# Reshaping a nanobody against a Sphingomonadales toxin

The surface this nanobody covers is a largely helical face of a toxin from Sphingomonadales, where hydrophobic side chains lie among polar and charged ones.

Target sequence: MRDIRLTRAAERDIGDIERFSAAEFGSAATFEYLTGLHEAMAHLRNFPGLGVPRDDLKPDVRSLRYASHRIYYRPMPRGILIQRILHYARQVRREMLDDR

Starting nanobody: QVQLVESGGGLVQAGGSLRLSCTASGYSGEFPAMAWYRQAPGKERELVAAINLLGTTDYADSVKGRFTISRDNTKNTVSLQMDSLKPEDTAVYYCNADKRDFGSSSKENFWGQGTQVTVSS

Modelled complex:
């Protein structure tokens, strides 16, 4: 069975998104945004090659735009590893993409 | 065919507690979101609580701090713990499950038959 794994940094990113969105747009909009985010991650689990290669950052890293954010992930033998979920305007460096 | 079956409703004194449970059958996947709605006589159906696969929750203001939604994704079960019940919580409570394919603009919602909760003063 394919799974979705999240780094600790990705978990923090989701928490940051939740807090920001709840404050700016309210709980209902936040619920819908994060539900869609998970569906995007589930889609990547099923189709790991869907995202754009980011070999400029690290080997095997890919990214997919979801709304105001980009999902940075690596395909894995039994699923995917979500490394970061960052606002699309944010500059991303390879040091931000740990597997932990 | 997806079927949602609620349980746990009943009659309870004000200040008491109830736990509602809803299990989905006829679907082997995971629902992106599950929720509880309620409808009191003469009122429109309203969201009580919702939960997604990330564990994000949304609660109606009238139930915050008193109700807790949870889900067991391995069993497609959603539960609602209702504490500090008030007469105004009296309603038929409906389980809801949302199914959506990524990239589709259409949602498919499934509803249970409802379970009555009556809170006496």
């Amino acid at each position: 069975m394919r799974d979705i794994r999240l780094t600790r940094a990705a978990e923090r990113d989701i928490g940051d998104i939740e807090r920001f969105s709840a404050a700016e747009f309210g709980s209902a909009a936040t619920f819908e945004y994060l539900t869609g985010l998970h569906e995007a991650m589930a889609h990547l689990r099923n189709f790991p090659g869907l995202g754009v290669p980011r070999d400029d950052l690290k080997p095997d890293v890919r990214s997919l735009r979801y709304a105001s954010h980009r999902i940075y992930y690596r395909p894995m033998p039994r699923g995917i590893l979500i490394q970061r979920i960052l606002h699309y305007a944010r500059q991303v460096r390879r040091e931000m993409l740990d597997d932990r | 065919q997806v079927q949602l079956v609620e349980s746990g409703g009943g009659l309870v004194q004000a200040g008491g507690s109830l736990r509602l449970s809803c299990t989905a059958s006829g679907y082997s996947g995971e629902f992106p979101a599950m929720a509880w709605y309620r409808q009191a006589p003469g009122k429109e159906r309203e969201l009580v609580a919702a939960i997604n696969l990330l564990g994000t929750t949304d609660y109606a203001d009238s139930v915050k701090g008193r109700f807790t939604i949870s889900r067991d994704n391995t069993k497609n079960t959603v539960s609602l713990q209702m504490d500090s019940l008030k007469p105004e919580d009296t309603a038929v409570y409906y389980c809801n499950a949302d199914k959506r394919d990524f990239g589709s603009s259409s949602k498919e919602n499934f509803w249970g038959q409802g379970t009555q909760v009556t809170v006496s003063s």

Residues are numbered sequentially along each chain, not by an antibody scheme. All structures and binding effects here are computed, not measured. Each variant is made from, and compared with, the baseline: the best design so far.

## 1. P32S

Binder P32, in CDR1, rests against target E39. With serine here, the modelled interface improves, and the variant becomes the baseline. Serine keeps the contact and adds a hydrogen bond to E39 that proline cannot donate, a likely source of the gain. Binder R100 also reaches target T35.

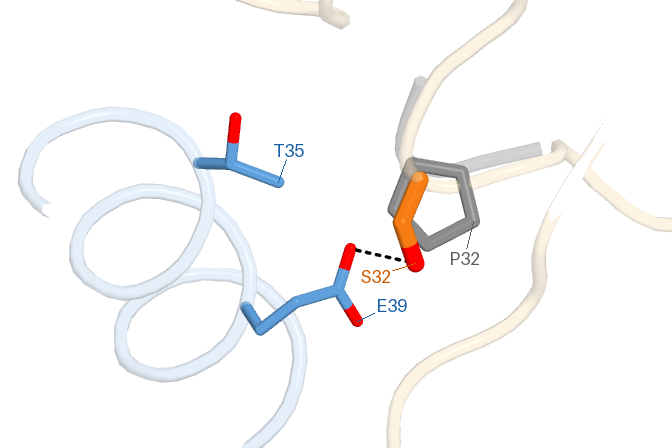
P32S beside target T35 and E39, with the old side chain gray, the new one orange and target residues blue. Each close-up shows one of several predicted models, with close polar atoms joined by dashes; the discussion ignores those that don't recur across predictions.

## 2. G29Y

Binder G29, also in CDR1, has no lasting contact with the toxin. Tyrosine is expected to help and is carried forward. It makes no lasting contact either, so the contacts leave the gain unexplained.

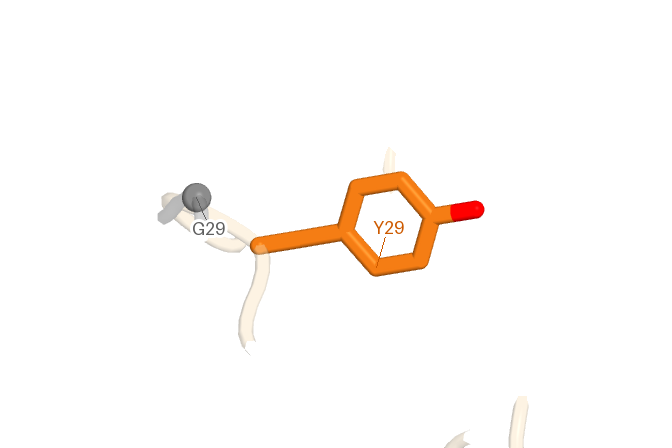
G29Y, with no target residue close enough to draw.

## 3. D58L

Binder D58, on the CDR2 side, hydrogen-bonds to target S27 and lies against S27, A28 and F31. Leucine leaves predicted affinity about the same, and the baseline stands. It touches the same residues without the hydrogen bond, suggesting that nonpolar contact can compensate.

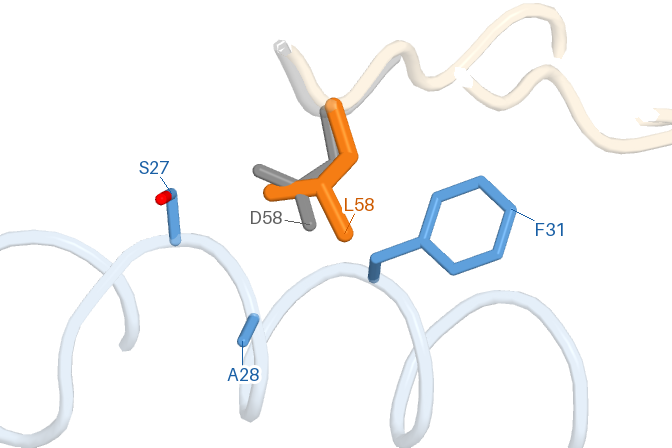
D58L with target S27, A28 and F31.

## 4. F102R

In CDR3, binder F102 contacts target E39, A40, H43 and L64. Arginine is expected to reduce affinity sharply and is discarded. It only grazes H43, and binder R100 loses target T35. A flexible, charged chain seems a poor substitute for a ring on this partly nonpolar patch.

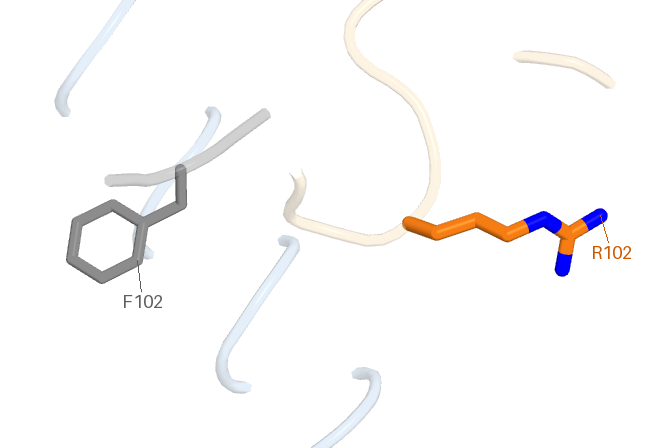
F102R, with the old binder laid onto the new pose and no target residue close enough to draw.

## 5. L54V, T57V, R100M

Binder L54 touches target I14, L34 and H38, while binder T57 grazes F31. Binder R100 forms a salt bridge with target E32 and contacts T35 and E39. The modelled interface deteriorates badly, leaving the baseline in place. No reliable binding arrangement emerges. Valine's shorter reach or the lost charge could be responsible.

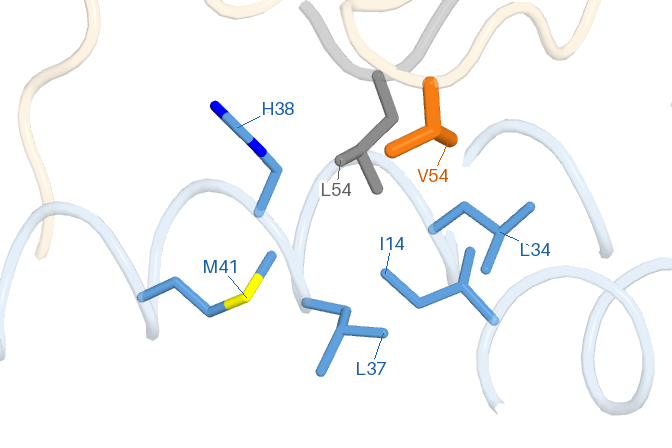
L54V with target I14, L34, L37, H38 and M41.

## 6. N52E

Binder N52, in CDR2, sits against target F31 and T35 and hydrogen-bonds to T35. Glutamate is expected to hurt greatly and is dropped. The nanobody's placement becomes uncertain, perhaps because a longer, negative side chain fits poorly beside an aromatic ring and near target E32.

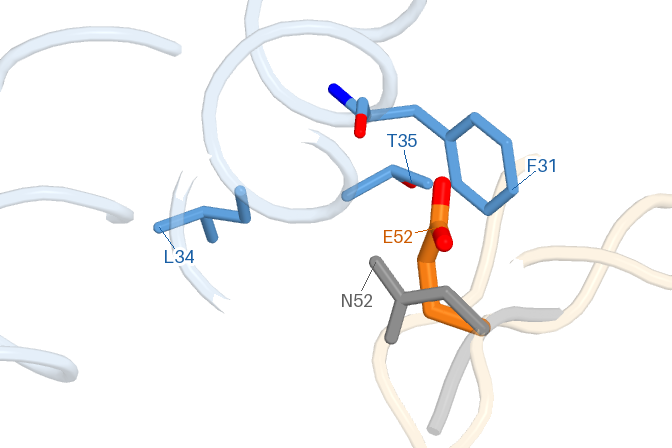
N52E laid onto the earlier pose, with target F31, L34 and T35.

## 7. N52Y, L53M, T57I

These changes replace binder N52, with its bond to target T35, binder L53, which touches H38, and binder T57, at the edge of F31. Predicted affinity falls steeply, so none is kept.

Y52 spreads over target F31, L34, T35 and H38 without the hydrogen bond, M53 reaches H38, E39 and A42, and I57 makes no stable contact. The nanobody shifts, gaining contacts elsewhere but pulling its L54 off target L34 and H38 and its S32 off E39. The added bulk may displace better interactions than it creates.

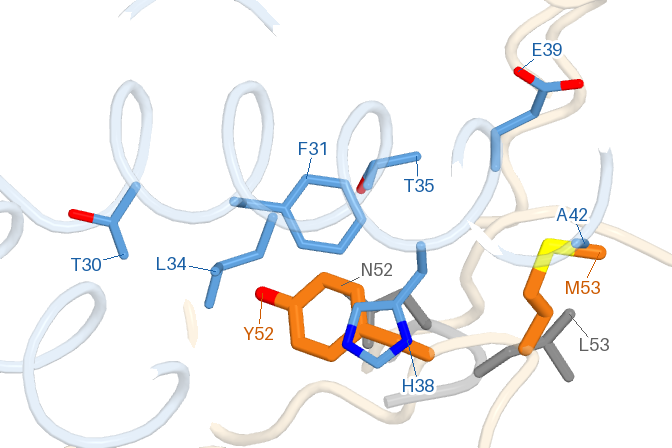
N52Y and L53M with target T30, F31, L34, T35, H38, E39 and A42.

## 8. L53I, T56I, R100L

Binder L53 touches target H38, binder T56 lies against F31 and L34, and binder R100 pairs with E32. Together the changes are expected to hurt severely, and the baseline holds. The model finds no dependable placement. Removing the salt bridge is one plausible cause, though the CDR2 changes may contribute.

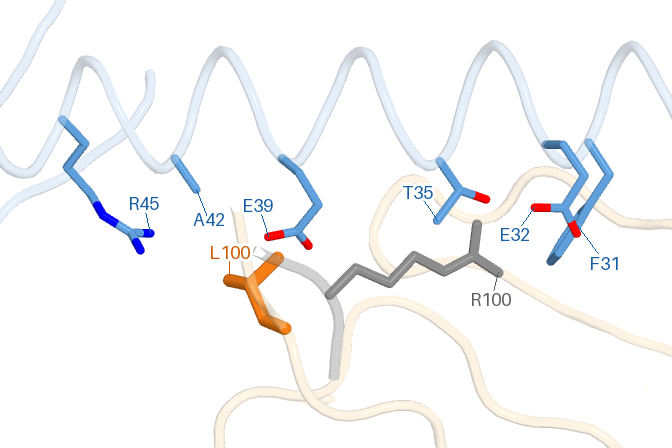
R100L laid onto the earlier pose, with target F31, E32, T35, E39, A42 and R45.

## 9. D58S

Binder D58, which contacts target S27, A28 and F31, now becomes serine. The modelled interface deteriorates, and aspartate stays. Serine retains only F31. Since leucine was tolerated, reach toward S27 and A28 appears to matter more than charge.

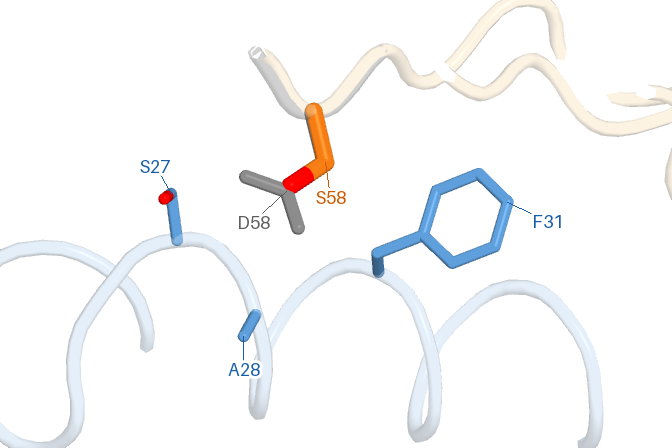
D58S with target S27, A28 and F31.

## 10. E30M, S32T, R100Q

Binder E30 forms a salt bridge with target R45, binder S32 hydrogen-bonds to E39, and binder R100 pairs with E32. A large loss of affinity is predicted, and the variant is set aside. Its position on the toxin is unresolved. Both ion pairs are removed, a plausible cause, but no single change can be blamed.

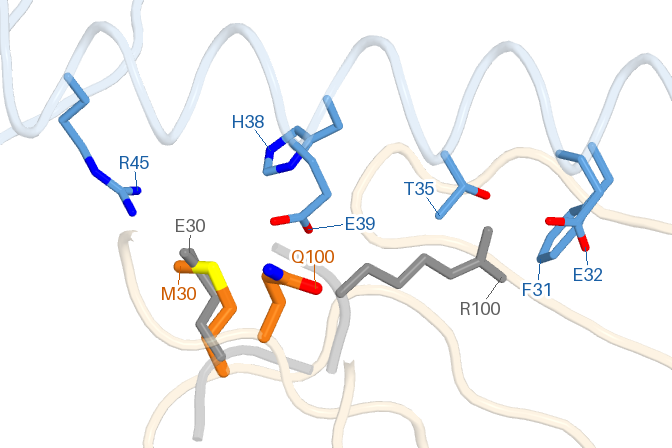
R100Q and E30M laid onto the earlier pose, with target F31, E32, T35, H38, E39 and R45.

## 11. S32R

Arginine replaces binder S32, the hydrogen-bond partner of target E39. This is expected to reduce affinity greatly, so serine remains. No trustworthy pose results. Although the nearby glutamates offer opposite charge, arginine may be too large to fit against the helix.

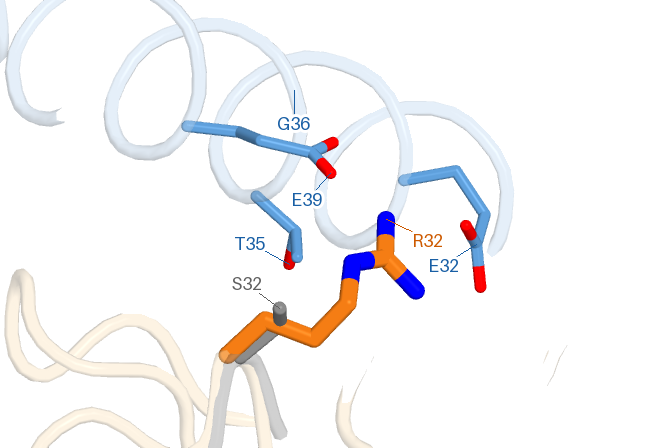
S32R with target E32, T35, G36 and E39.

## 12. L53V, D58N, G103L

Binder L53 touches target H38, binder D58 bonds to S27, and binder G103 in CDR3 has no persistent partner. The combination is expected to enhance affinity and becomes the baseline.

V53 still meets H38, and N58 preserves the S27 hydrogen bond and contact with A28 and F31. L103 now reaches target H43, and binder K99 gains a salt bridge with E39. These additions may explain the gain, though no change is tested alone.

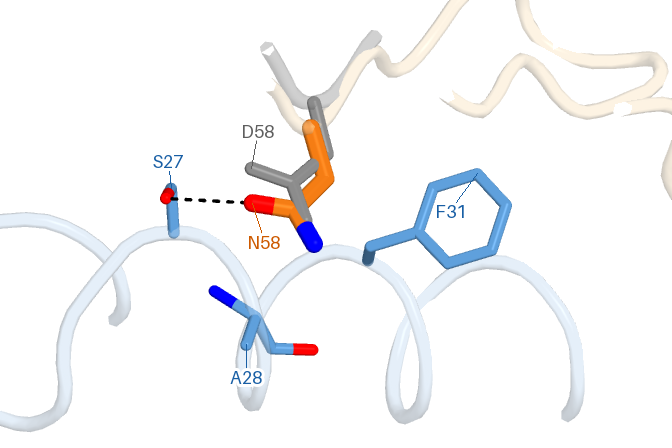
D58N with target S27, A28 and F31.

## 13. E30W, V53Q, F102A

Binder E30 pairs with target R45, binder V53 touches H38, and binder F102 covers E39, A40, H43 and L64. These changes are expected to hurt and are not retained. Q53 keeps H38, but W30 finds no regular partner, A102 holds only E39 and H43, and binder K99 loses its salt bridge. Lost charge pairing and thinner packing probably both contribute.

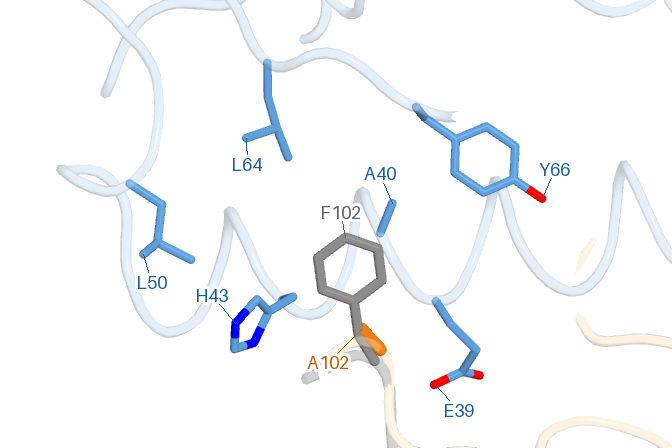
F102A with target E39, A40, H43, L50, L64 and Y66.

## 14. A33Q, V53T, L54K

Binder A33 rests on target F31, binder V53 on H38, and binder L54 on L34 and H38. The modelled interface deteriorates markedly, and the baseline is unchanged. The nanobody cannot be placed with confidence. Glutamine may crowd F31, and lysine may bring charge into hydrophobic surroundings.

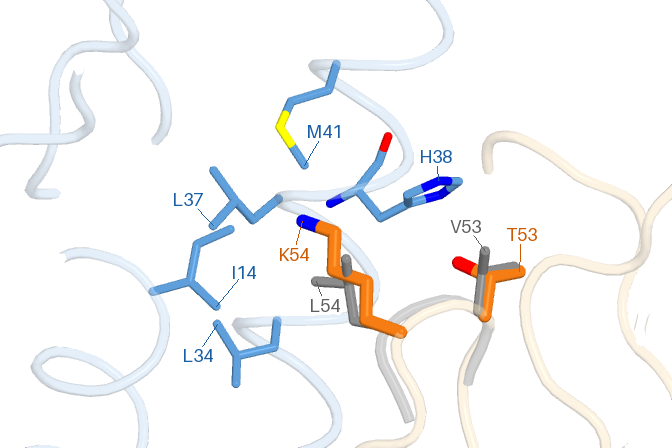
L54K and V53T laid onto the earlier pose, with target I14, L34, L37, H38 and M41.

## 15. S32P, L54F, D98R

Binder S32 bonds to target E39, binder L54 touches L34 and H38, and binder D98 in CDR3 has no consistent contact. The modelled interface improves, and all three changes are carried forward.

F54 extends across target I14, L34, L37, H38 and M41, a mostly nonpolar patch suited to its ring. R98 pairs with target E32, while binder R100 loses E32 and T35 and binder K99 loses its E39 bridge. Binder Y29 now touches target M1 and R45 and hydrogen-bonds to the R2 backbone. P32 keeps contact with E39 without a hydrogen bond. Serine was favored when tested alone, so the other changes may be offsetting a cost here.

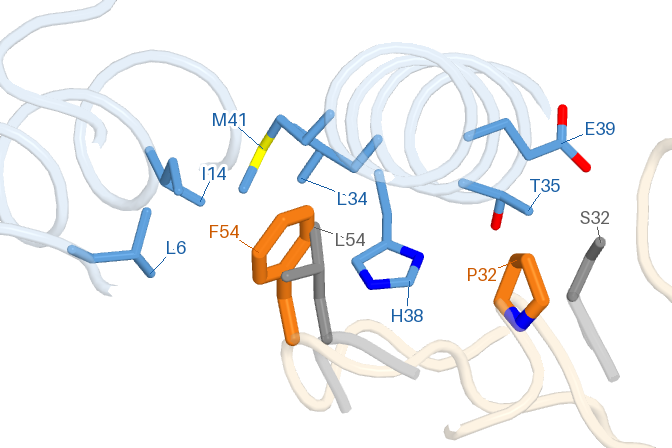
L54F and S32P with target L6, I14, L34, T35, H38, E39 and M41.

## 16. S28G, F54K, T56I

Binder S28 touches target M1, and binder F54 covers the patch around L34. Binder T56 hydrogen-bonds to target E18 and contacts T30, F31 and L34. The changes are expected to reduce affinity drastically and are discarded.

The pose moves: G28 loses M1, K54 keeps only H38, I56 keeps only L34, and binder Y29 lets go of M1, R2 and R45. Giving up both the ring and the hydroxyl probably loosens CDR2's hold.

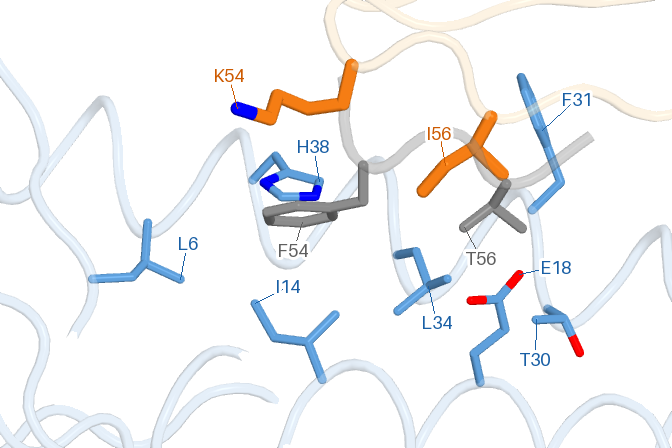
F54K and T56I with target L6, I14, E18, T30, F31, L34 and H38.

## What the target asks of a binder

The best design is variant 15, which differs from the start by G29Y, L53V, L54F, D58N, D98R and G103L. Its interface is modelled with confidence, and its predicted binding is far better than the start's.

Final sequence: QVQLVESGGGLVQAGGSLRLSCTASGYSYEFPAMAWYRQAPGKERELVAAINVFGTTNYADSVKGRFTISRDNTKNTVSLQMDSLKPEDTAVYYCNARKRDFLSSSKENFWGQGTQVTVSS

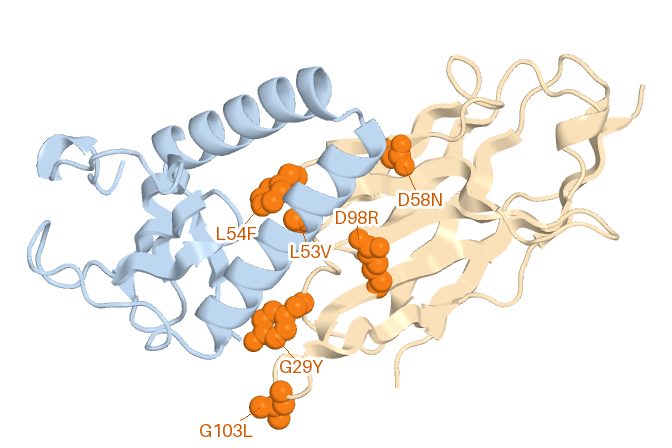
The final complex, with the target pale blue, the binder pale orange and side chains that differ from the start as orange spheres.

The predictions favor close packing around target F31, L34 and H38, supplied by binder A33, A50, N52, V53 and a large hydrophobic residue at 54. Binder N52 and T56 add hydrogen bonds to target T35 and E18. Binder position 58 needs enough reach for target S27 and A28, position 32 suits a compact side chain, and position 102 favors a ring beside target H43.

Around this core, the models favor complementary charges: binder E30 against target R45, binder R98 against target E32, and binder R100 against target E39. Binder Y29 extends the interface to the toxin's N-terminus.

The predictions disfavor arginine at binder 32 or 102, glutamate at 52 and serine at 58. Lysine at 54, tyrosine at 52 and removing the charge at 30 or 100 also look unpromising, though these appear only alongside other changes.